# Side-chain swaps in a minibinder against a bacterial MPN domain-containing protein

The target is a bacterial MPN domain-containing protein.

Target sequence: MEKIYEVVRIKQVIQELDESEKYIIRSPQDAAEVAAKFIGDEDREVFFVMCLNTKNQVVAVHRCHVGALNASLVTPREVYKAAILNNSASIIVSHQHPSQVVDPSREDHEVTKRLVECGKILGIEVLDHVIVNAKAKYYSFKEAGRL

Starting binder sequence: GEEILSMKELMELAEKLDIDELVKIHAEMRRELREYLRENAGKGLSDEEIAEKEKKVRTRVILRYANR

Predicted structure:
Amino acid sequence: MEKIYEVVRIKQVIQELDESEKYIIRSPQDAAEVAAKFIGDEDREVFFVMCLNTKNQVVAVHRCHVGALNASLVTPREVYKAAILNNSASIIVSHQHPSQVVDPSREDHEVTKRLVECGKILGIEVLDHVIVNAKAKYYSFKEAGRL
Amino acid sequence: GEEILSMKELMELAEKLDIDELVKIHAEMRRELREYLRENAGKGLSDEEIAEKEKKVRTRVILRYANR
């Protein structure tokens, strides 16, 4: 009973940021630095969403899922529920590869496409998908022309 | 009314909402906040006052849908 409850709590954790914690995202590198701060040391893959206001300040961060990305496990409903509740103008999605390889998998492309399509419908743009590793390297879908 | 629920409480209330309901919530929250800002234009509202109003609006809107 308690173990099932803890898994649900760990699966989705939203942290609202106060004024002293707000980060302004001006580049994929800025996004990668924030993602690395929050998930760079995780020993498992964590799907991480930054909720942004109209000034590109991060107002909340959302640990949406833990484990290998899969379109059925990272659903637009869960991502956009958090984004809506935080009154987001846009989001940046990210996750980490504990290995040295930050190249996106096929599943990463599929999740990104699905989230972008839903964002267009909802009016909450996906600005980027950033993959980070424990060594502070990153891959940006926007930089690569894949967004 | 003037209640503010935590993000954890709001996520629990929203657990079973579907995407159609989330779309409606989004629109209602934006409409109510826009009306608040318009009605209070020129009053020099602080970012903190606006953030507090946002939290009250989201709480009220989520409770309406969760209590259906």
């Amino acid at each position: 009973m308690e173990k099932i409850y803890e898994v649900v709590r760990i699966k989705q954790v939203i942290q609202e940021l106060d004024e002293s914690e707000k980060y302004i995202i001006r580049s994929p590198q800025d996004a990668a630095e924030v993602a690395a701060k929050f998930i760079g040391d995780e020993d498992r893959e964590v799907f991480f969403v930054m909720c942004l206001n109209t000034k590109n300040q991060v107002v909340a961060v959302h640990r949406c899922h833990v484990g290998a990305l899969n379109a059925s496990l990272v659903t637009p409903r869960e991502v956009y529920k958090a984004a809506i509740l935080n009154n987001s103008a846009s989001i940046i999605v990210s996750h980490q590869h504990p290995s040295q390889v930050v190249d996106p998998s096929r599943e990463d492309h599929e999740v990104t496409k699905r989230l972008v399509e839903c964002g267009k419908i909802l009016g909450i743009e996906v600005l980027d998908h950033v993959i980070v590793n424990a060594k502070a390297k990153y891959y940006s879908f926007k930089e690569a022309g894949r967004l | 009314g003037e209640e503010i629920l935590s993000m954890k409480e709001l996520m629990e209330l929203a657990e079973k909402l579907d995407i159609d309901e989330l779309v409606k919530i989004h629109a209602e929250m934006r409409r109510e906040l826009r009306e608040y800002l318009r009605e209070n234009a020129g009053k020099g509202l602080s970012d903190e006052e606006i953030a507090e109003k946002e939290k009250k609006v989201r709480t009220r809107v989520i409770l309406r849908y969760a209590n259906r």

All structures and outcomes here are computed predictions, untested by experiment.

Mutant 1. Together, Met7Phe and Glu15Tyr in the binder's first helix greatly weaken predicted binding relative to the starting design. Met7 originally rests against target Ile14, Glu16 and Leu85, while Glu15 makes a backbone hydrogen bond to target Arg77. The mutant cannot be placed reliably on the target. An aromatic ring may fit poorly at either site, but the two effects cannot be separated.

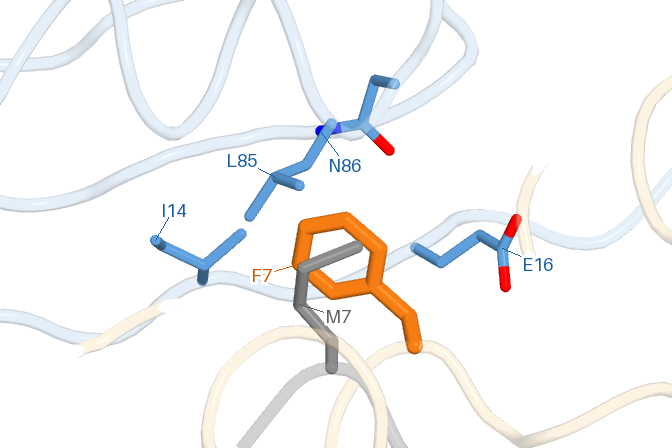
Met7Phe beside target Ile14, Glu16, Leu85 and Asn86, with the old side chain gray, the new one orange and target residues blue. These views use one predicted model apiece and draw its polar contacts as dashes; the text counts only contacts that most of the models share.

Mutant 2. Carrying Met7Leu, Ala14Leu and Leu22Phe, the modelled complex appears less stable than the starting one. Leu7 keeps methionine's partners. Binder positions 14 and 22 still lean on target Lys81, with Leu14 adding target Arg77 and Leu85, and Phe22 adding Arg77 and Ile84. Binder Ile62 loses its packing against target Leu85, but the contacts are mostly gains and do not readily explain the decline.

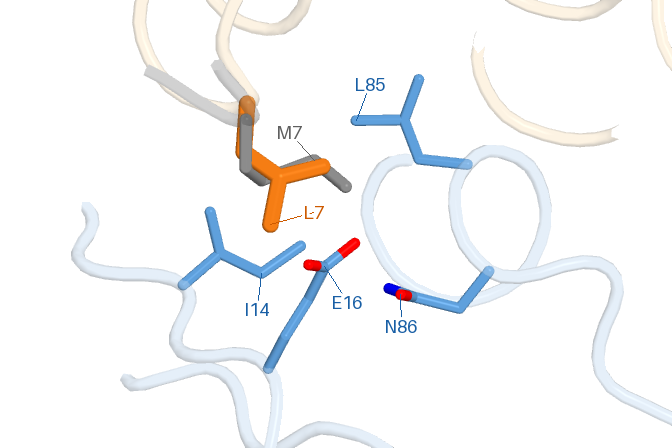
Met7Leu beside target Ile14, Glu16, Leu85 and Asn86.

Mutant 3. Ile19Tyr and Arg30His, in the second helix, make for a far worse predicted binder than the starting design. Ile19 has no lasting target contact, and Arg30 only grazes target Asn87 and Gly123, yet the mutant has no dependable binding mode. Such sparse contacts leave the loss unexplained.

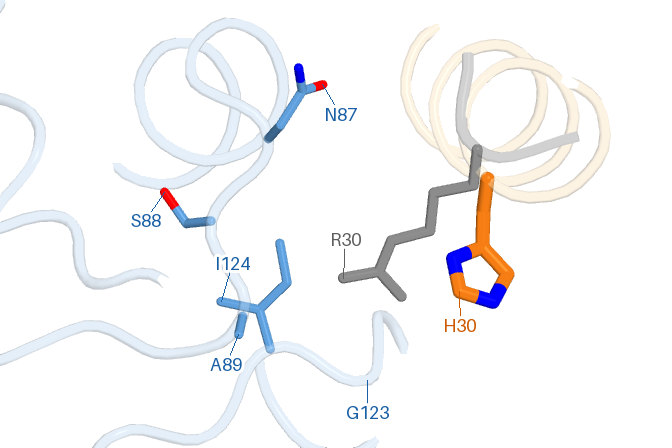
Arg30His near target Asn87, Ser88, Gly123 and Ile124.

Mutant 4. With Met7Lys and Lys55His, binding is expected to be much looser than in the starting design. Lys55, in the third helix, only brushes target Glu16, whereas Met7 covers target Ile14 and Leu85. Putting a charge against those hydrophobic residues is a plausible cost, though there is no trustworthy structure of the mutant complex to confirm it.

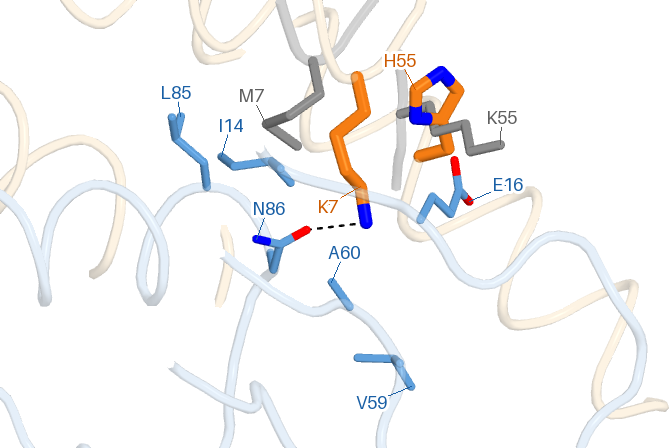
Met7Lys and Lys55His with target residues including Ile14, Glu16 and Leu85.

Mutant 5. Introduced into the binder, Asp18Ser, Val23Ala and His26Tyr improve predicted affinity. Tyr26 keeps histidine's packing against target Ile84 and Ile124, extends it to Asn87, and hydrogen bonds to the backbone of Ser88. Ala23 loosens valine's contact with target Leu122, and binder position 18 still only skims target Arg77. Target Asn87 also gains packing from binder Met29 but loses its hydrogen bond with binder Glu54. Tyrosine's larger ring and hydroxyl seem suited to a hydrophobic patch edged by backbone groups, although its contribution is not isolated. All three swaps carry forward into the best design so far.

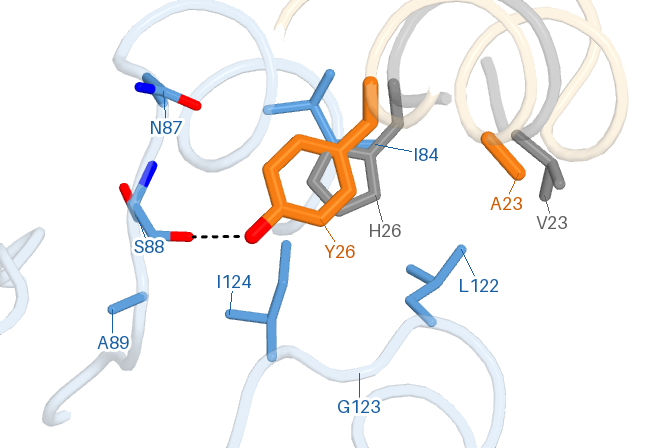
His26Tyr and Val23Ala with target residues including Ile84, Asn87, Ser88, Leu122 and Ile124.

Mutant 6. For Leu10Trp with Leu17Glu, computed affinity is much lower than for the best design so far. Leu10 sits at the edge of target Leu85, and Leu17, in the loop after the first helix, makes a backbone hydrogen bond to target Arg77. No convincing complex emerges. Tryptophan may crowd the interface, or glutamate may unsettle the loop.

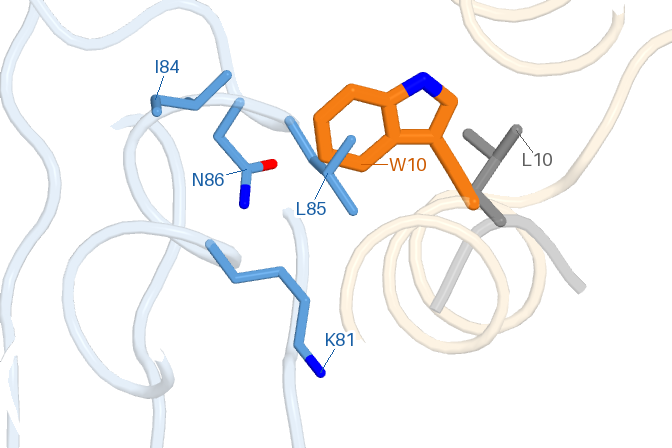
Leu10Trp laid onto the earlier design's pose, near target Lys81, Ile84, Leu85 and Asn86.

Mutant 7. Leu10Phe and Lys55Phe sharply weaken predicted binding. The original residues make only glancing contact, with target Leu85 and Glu16 respectively, and the mutant's placement is uncertain. Another setback involving a ring at binder position 10 suggests limited room there, though replacing the charged Lys55 could also matter.

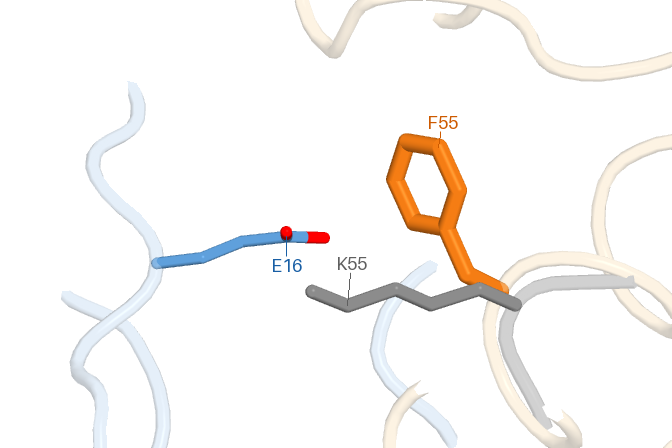
Lys55Phe near target Glu16.

Mutant 8. With Glu15Asp and Ala27Arg, the modelled complex appears more stable than that of the best design so far. Asp15 keeps the backbone hydrogen bond to target Arg77 and adds a salt bridge to target Lys81, while coming near the like charge of Glu78. Binder Ala14 gains a backbone hydrogen bond to the same Arg77, and binder Leu10 takes over from Ile62 against target Leu85. Position 27 has no steady target contact before or after, so the shorter acid at 15 is the likelier, though unproven, source of the gain. Both swaps are kept.

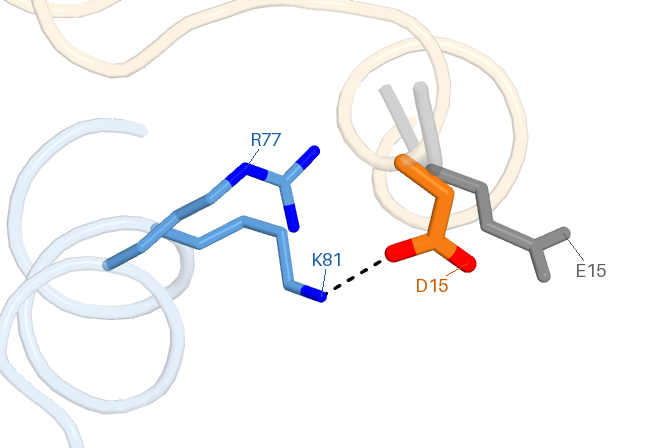
Glu15Asp beside target Arg77 and Lys81.

Mutant 9. Met11Val, Ala23Gln and Arg58Phe are predicted to make a much poorer binder. Met11 lies across target Ile14, Lys81 and Leu85, and Ala23 lightly touches target Ile84 and Leu122. Binder Arg58 forms a salt bridge with target Glu16 and a hydrogen bond to the Leu85 backbone. The mutant finds no reliable position. Valine lacks methionine's reach and phenylalanine cannot make arginine's polar bonds, so several losses may coincide.

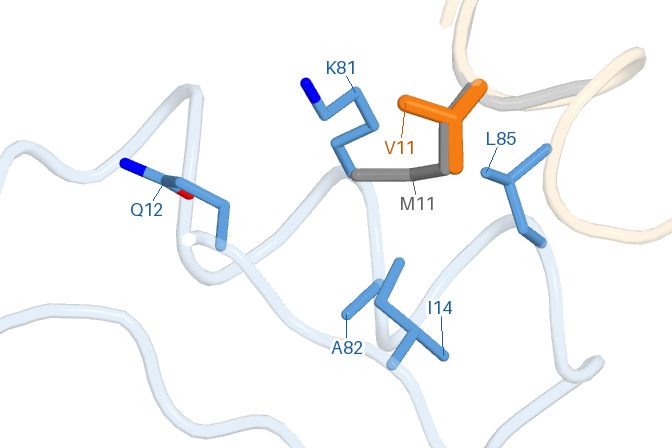
Met11Val among target Gln12, Ile14, Lys81, Ala82 and Leu85.

Mutant 10. Ala14Trp, Leu22Gln and Arg30Val give a complex expected to be far looser than that of the best design so far. Trp14 spreads over target Lys81, Ile84 and Leu85 but drops the backbone bond to Arg77. Binder Leu10 and Met11 both lose target Leu85, and Met11 also loses Lys81, as though the ring displaces its neighbours. Gln22 trades packing on target Lys81 for a hydrogen bond to Arg77. Val30 gives up the hydrogen bond that Arg30 by now makes to target Asn87.

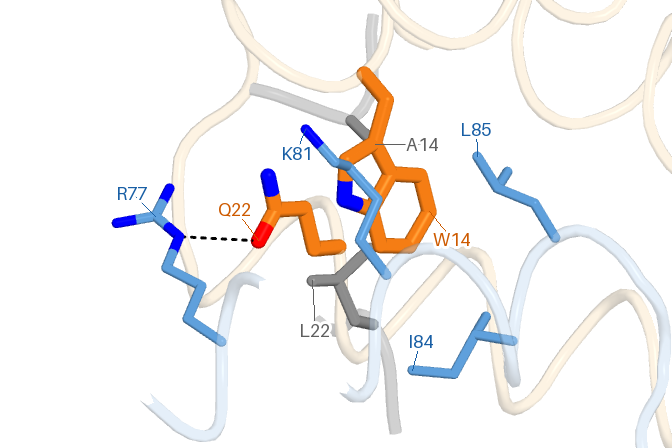
Ala14Trp and Leu22Gln beside target Arg77, Lys81, Ile84 and Leu85.

Mutant 11. Introducing Met7Leu and Glu54Asp severely compromises predicted affinity. Leu7 retains methionine's contacts and adds target Asn86, while Asp54 turns a faint contact with target Asn87 into a hydrogen bond. Elsewhere, binder Ala14 leaves target Arg77 and Lys81 for Leu85, which may signal a shifted first helix. Both mutants containing Leu7 fare worse, although neither tests it alone.

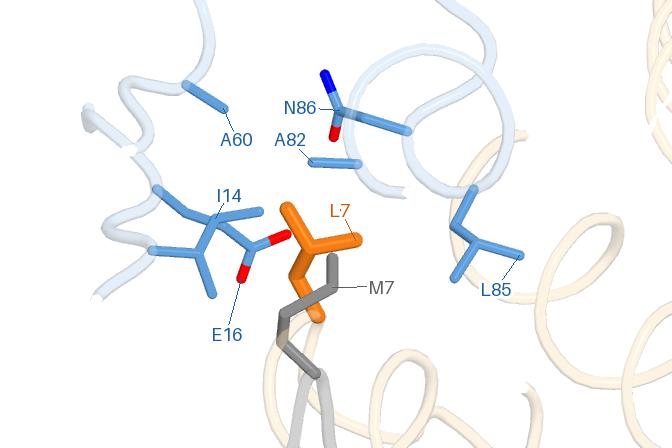
Met7Leu with target residues including Ile14, Glu16, Leu85 and Asn86.

Mutant 12. The mutant with Leu22Val and Asp47Asn has far lower computed affinity than the best design so far. Val22 keeps target Lys81 and adds Ile84, and Asn47 removes a negative charge near target Glu19. Both changes look helpful locally, but binder Ala14 and Asp15 lose their backbone bonds to target Arg77, and binder Leu10 slips off target Leu85. These indirect losses may outweigh the local gains.

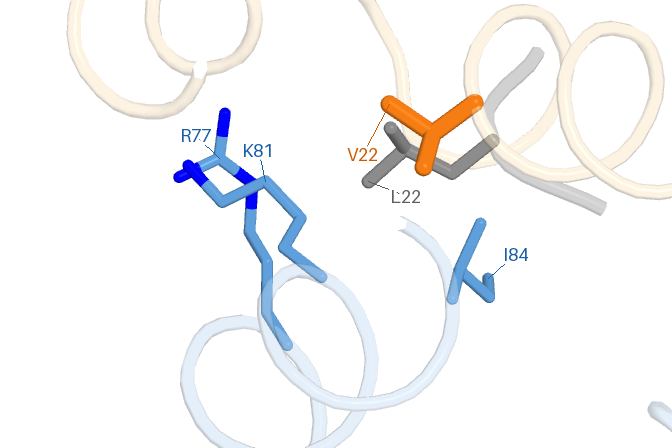
Leu22Val beside target Arg77, Lys81 and Ile84.

Mutant 13. Leu33Ser and Glu54Pro weaken binding in the prediction. Both positions lose a marginal contact with target Asn87, and binder Asp47 no longer sits close to target Glu19. These changes explain little. The cost may lie within the binder, since proline interrupts helical hydrogen bonding and serine offers less packing than leucine.

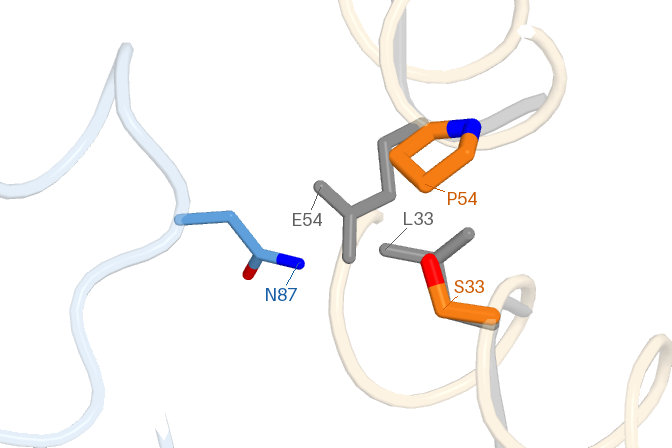
Leu33Ser and Glu54Pro near target Asn87.

Mutant 14. Carrying Tyr26Glu and Asp47Trp, the modelled complex appears far less stable than that of the best design so far. Its geometry is too uncertain to assign contacts. Glutamate replaces the ring that covers target Ile84, Asn87 and Ile124 with a charge, probably a poor match for the two isoleucines. A bulky tryptophan near target Glu19 may contribute too.

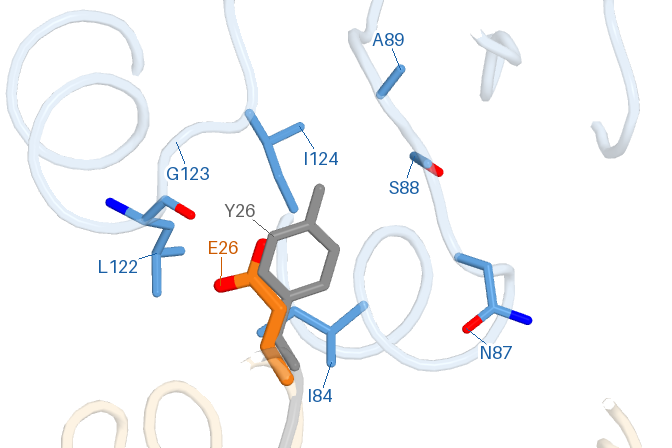
Tyr26Glu with target residues including Ile84, Asn87, Ser88 and Ile124.

Mutant 15. Against this target, Ile19Leu and Ile62Val make for a better predicted binder. Where Ile19 only grazes target Arg77, Leu19 also brushes Pro76 and Cys118. Val62, like isoleucine, remains at the fringe of target Leu85, and binder Leu10 loses its packing there. Such light contacts do not clearly account for the gain, which might reflect a better fit between the binder's helices. Both swaps join the best design so far.

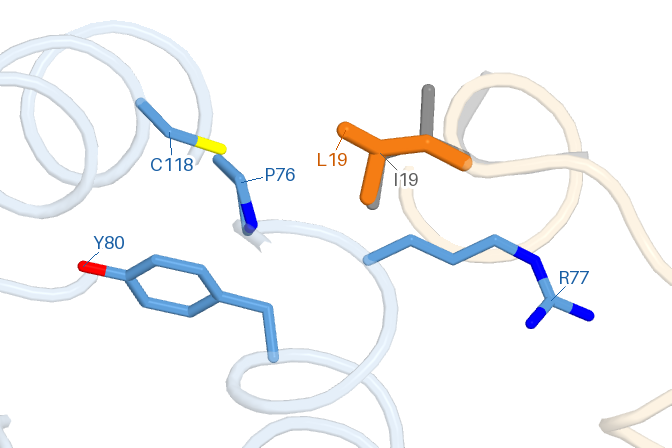
Ile19Leu near target Pro76, Arg77, Tyr80 and Cys118.

Mutant 16. With Leu10Tyr and Val62Ile, binding is expected to be much looser than in the best design so far. Both original residues just reach target Leu85, and the mutant yields no credible docked structure. Because Ile62 is tolerated in earlier designs, suspicion falls on Tyr10, in line with the tryptophan and phenylalanine mutants at that position.

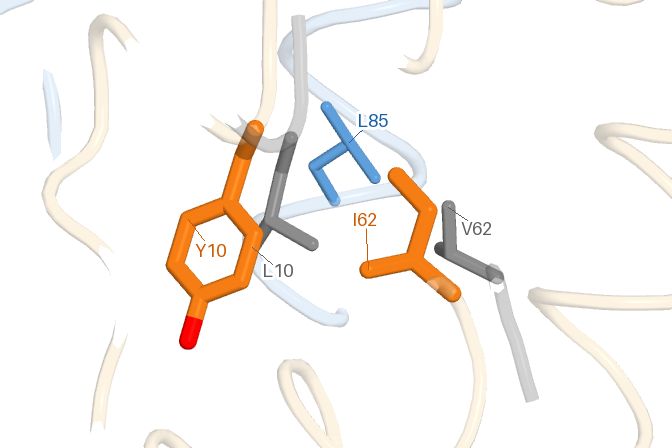
Leu10Tyr and Val62Ile near target Leu85.

Mutant 17. Introducing Ile4Val and Leu37Ile leaves predicted affinity about the same. Neither binder position 4, in the opening loop, nor 37, in the second helix, holds a target contact before or after. Conservative swaps away from the interface plausibly matter little, and these are not carried forward.

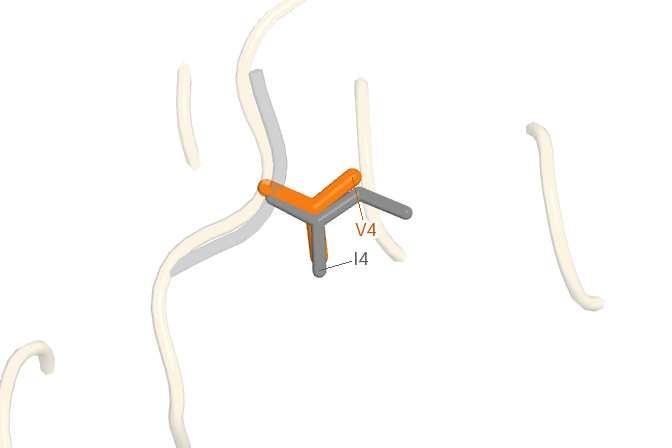
Ile4Val, with no target residue close enough to be drawn.

The best design overall is mutant 15, which carries Glu15Asp, Asp18Ser, Ile19Leu, Val23Ala, His26Tyr, Ala27Arg and Ile62Val. It is predicted to bind far better than the starting design, and its interface is modelled with confidence.

Final binder sequence: GEEILSMKELMELADKLSLDELAKIYREMRRELREYLRENAGKGLSDEEIAEKEKKVRTRVVLRYANR

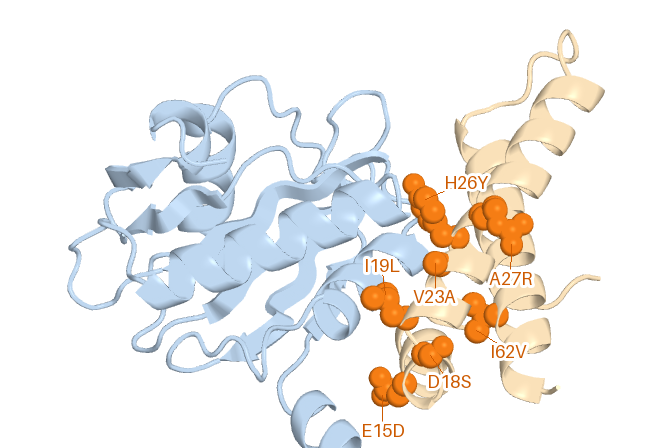
The whole final complex, with the target pale blue, the binder pale orange and side chains that differ from the start as orange spheres.

The predictions favor a binder that covers two hydrophobic patches and secures their edges with polar bonds. The patch around target Ile14 and Leu85 suits flexible methionines at binder positions 7 and 11. The patch at target Ile84 and Ile124 suits tyrosine at binder position 26, which also bonds to the backbone of target Ser88. Binder Ala14, Asp15 and Leu17 hold target Arg77 through backbone hydrogen bonds, and in the final design Asp15 forms salt bridges with target Arg9 and Lys81. Binder Leu22 packs against that same lysine. On the other polar edge, binder Arg58 engages target Glu16 and the Leu85 backbone, while binder Arg30 and Glu54 hydrogen bond to target Asn87.

Since every mutant combines swaps, advice on single binder positions remains an inference. The predictions lean most consistently against aromatic rings at 10, replacing Met7 and enlarging Ala14. They also disfavor replacing Leu22 or Arg30, shortening Met11, putting an acid at 26, removing Arg58 and placing proline in the third helix. Above all, they favor preserving the existing packing and hydrogen bonds over adding contacts that disturb them.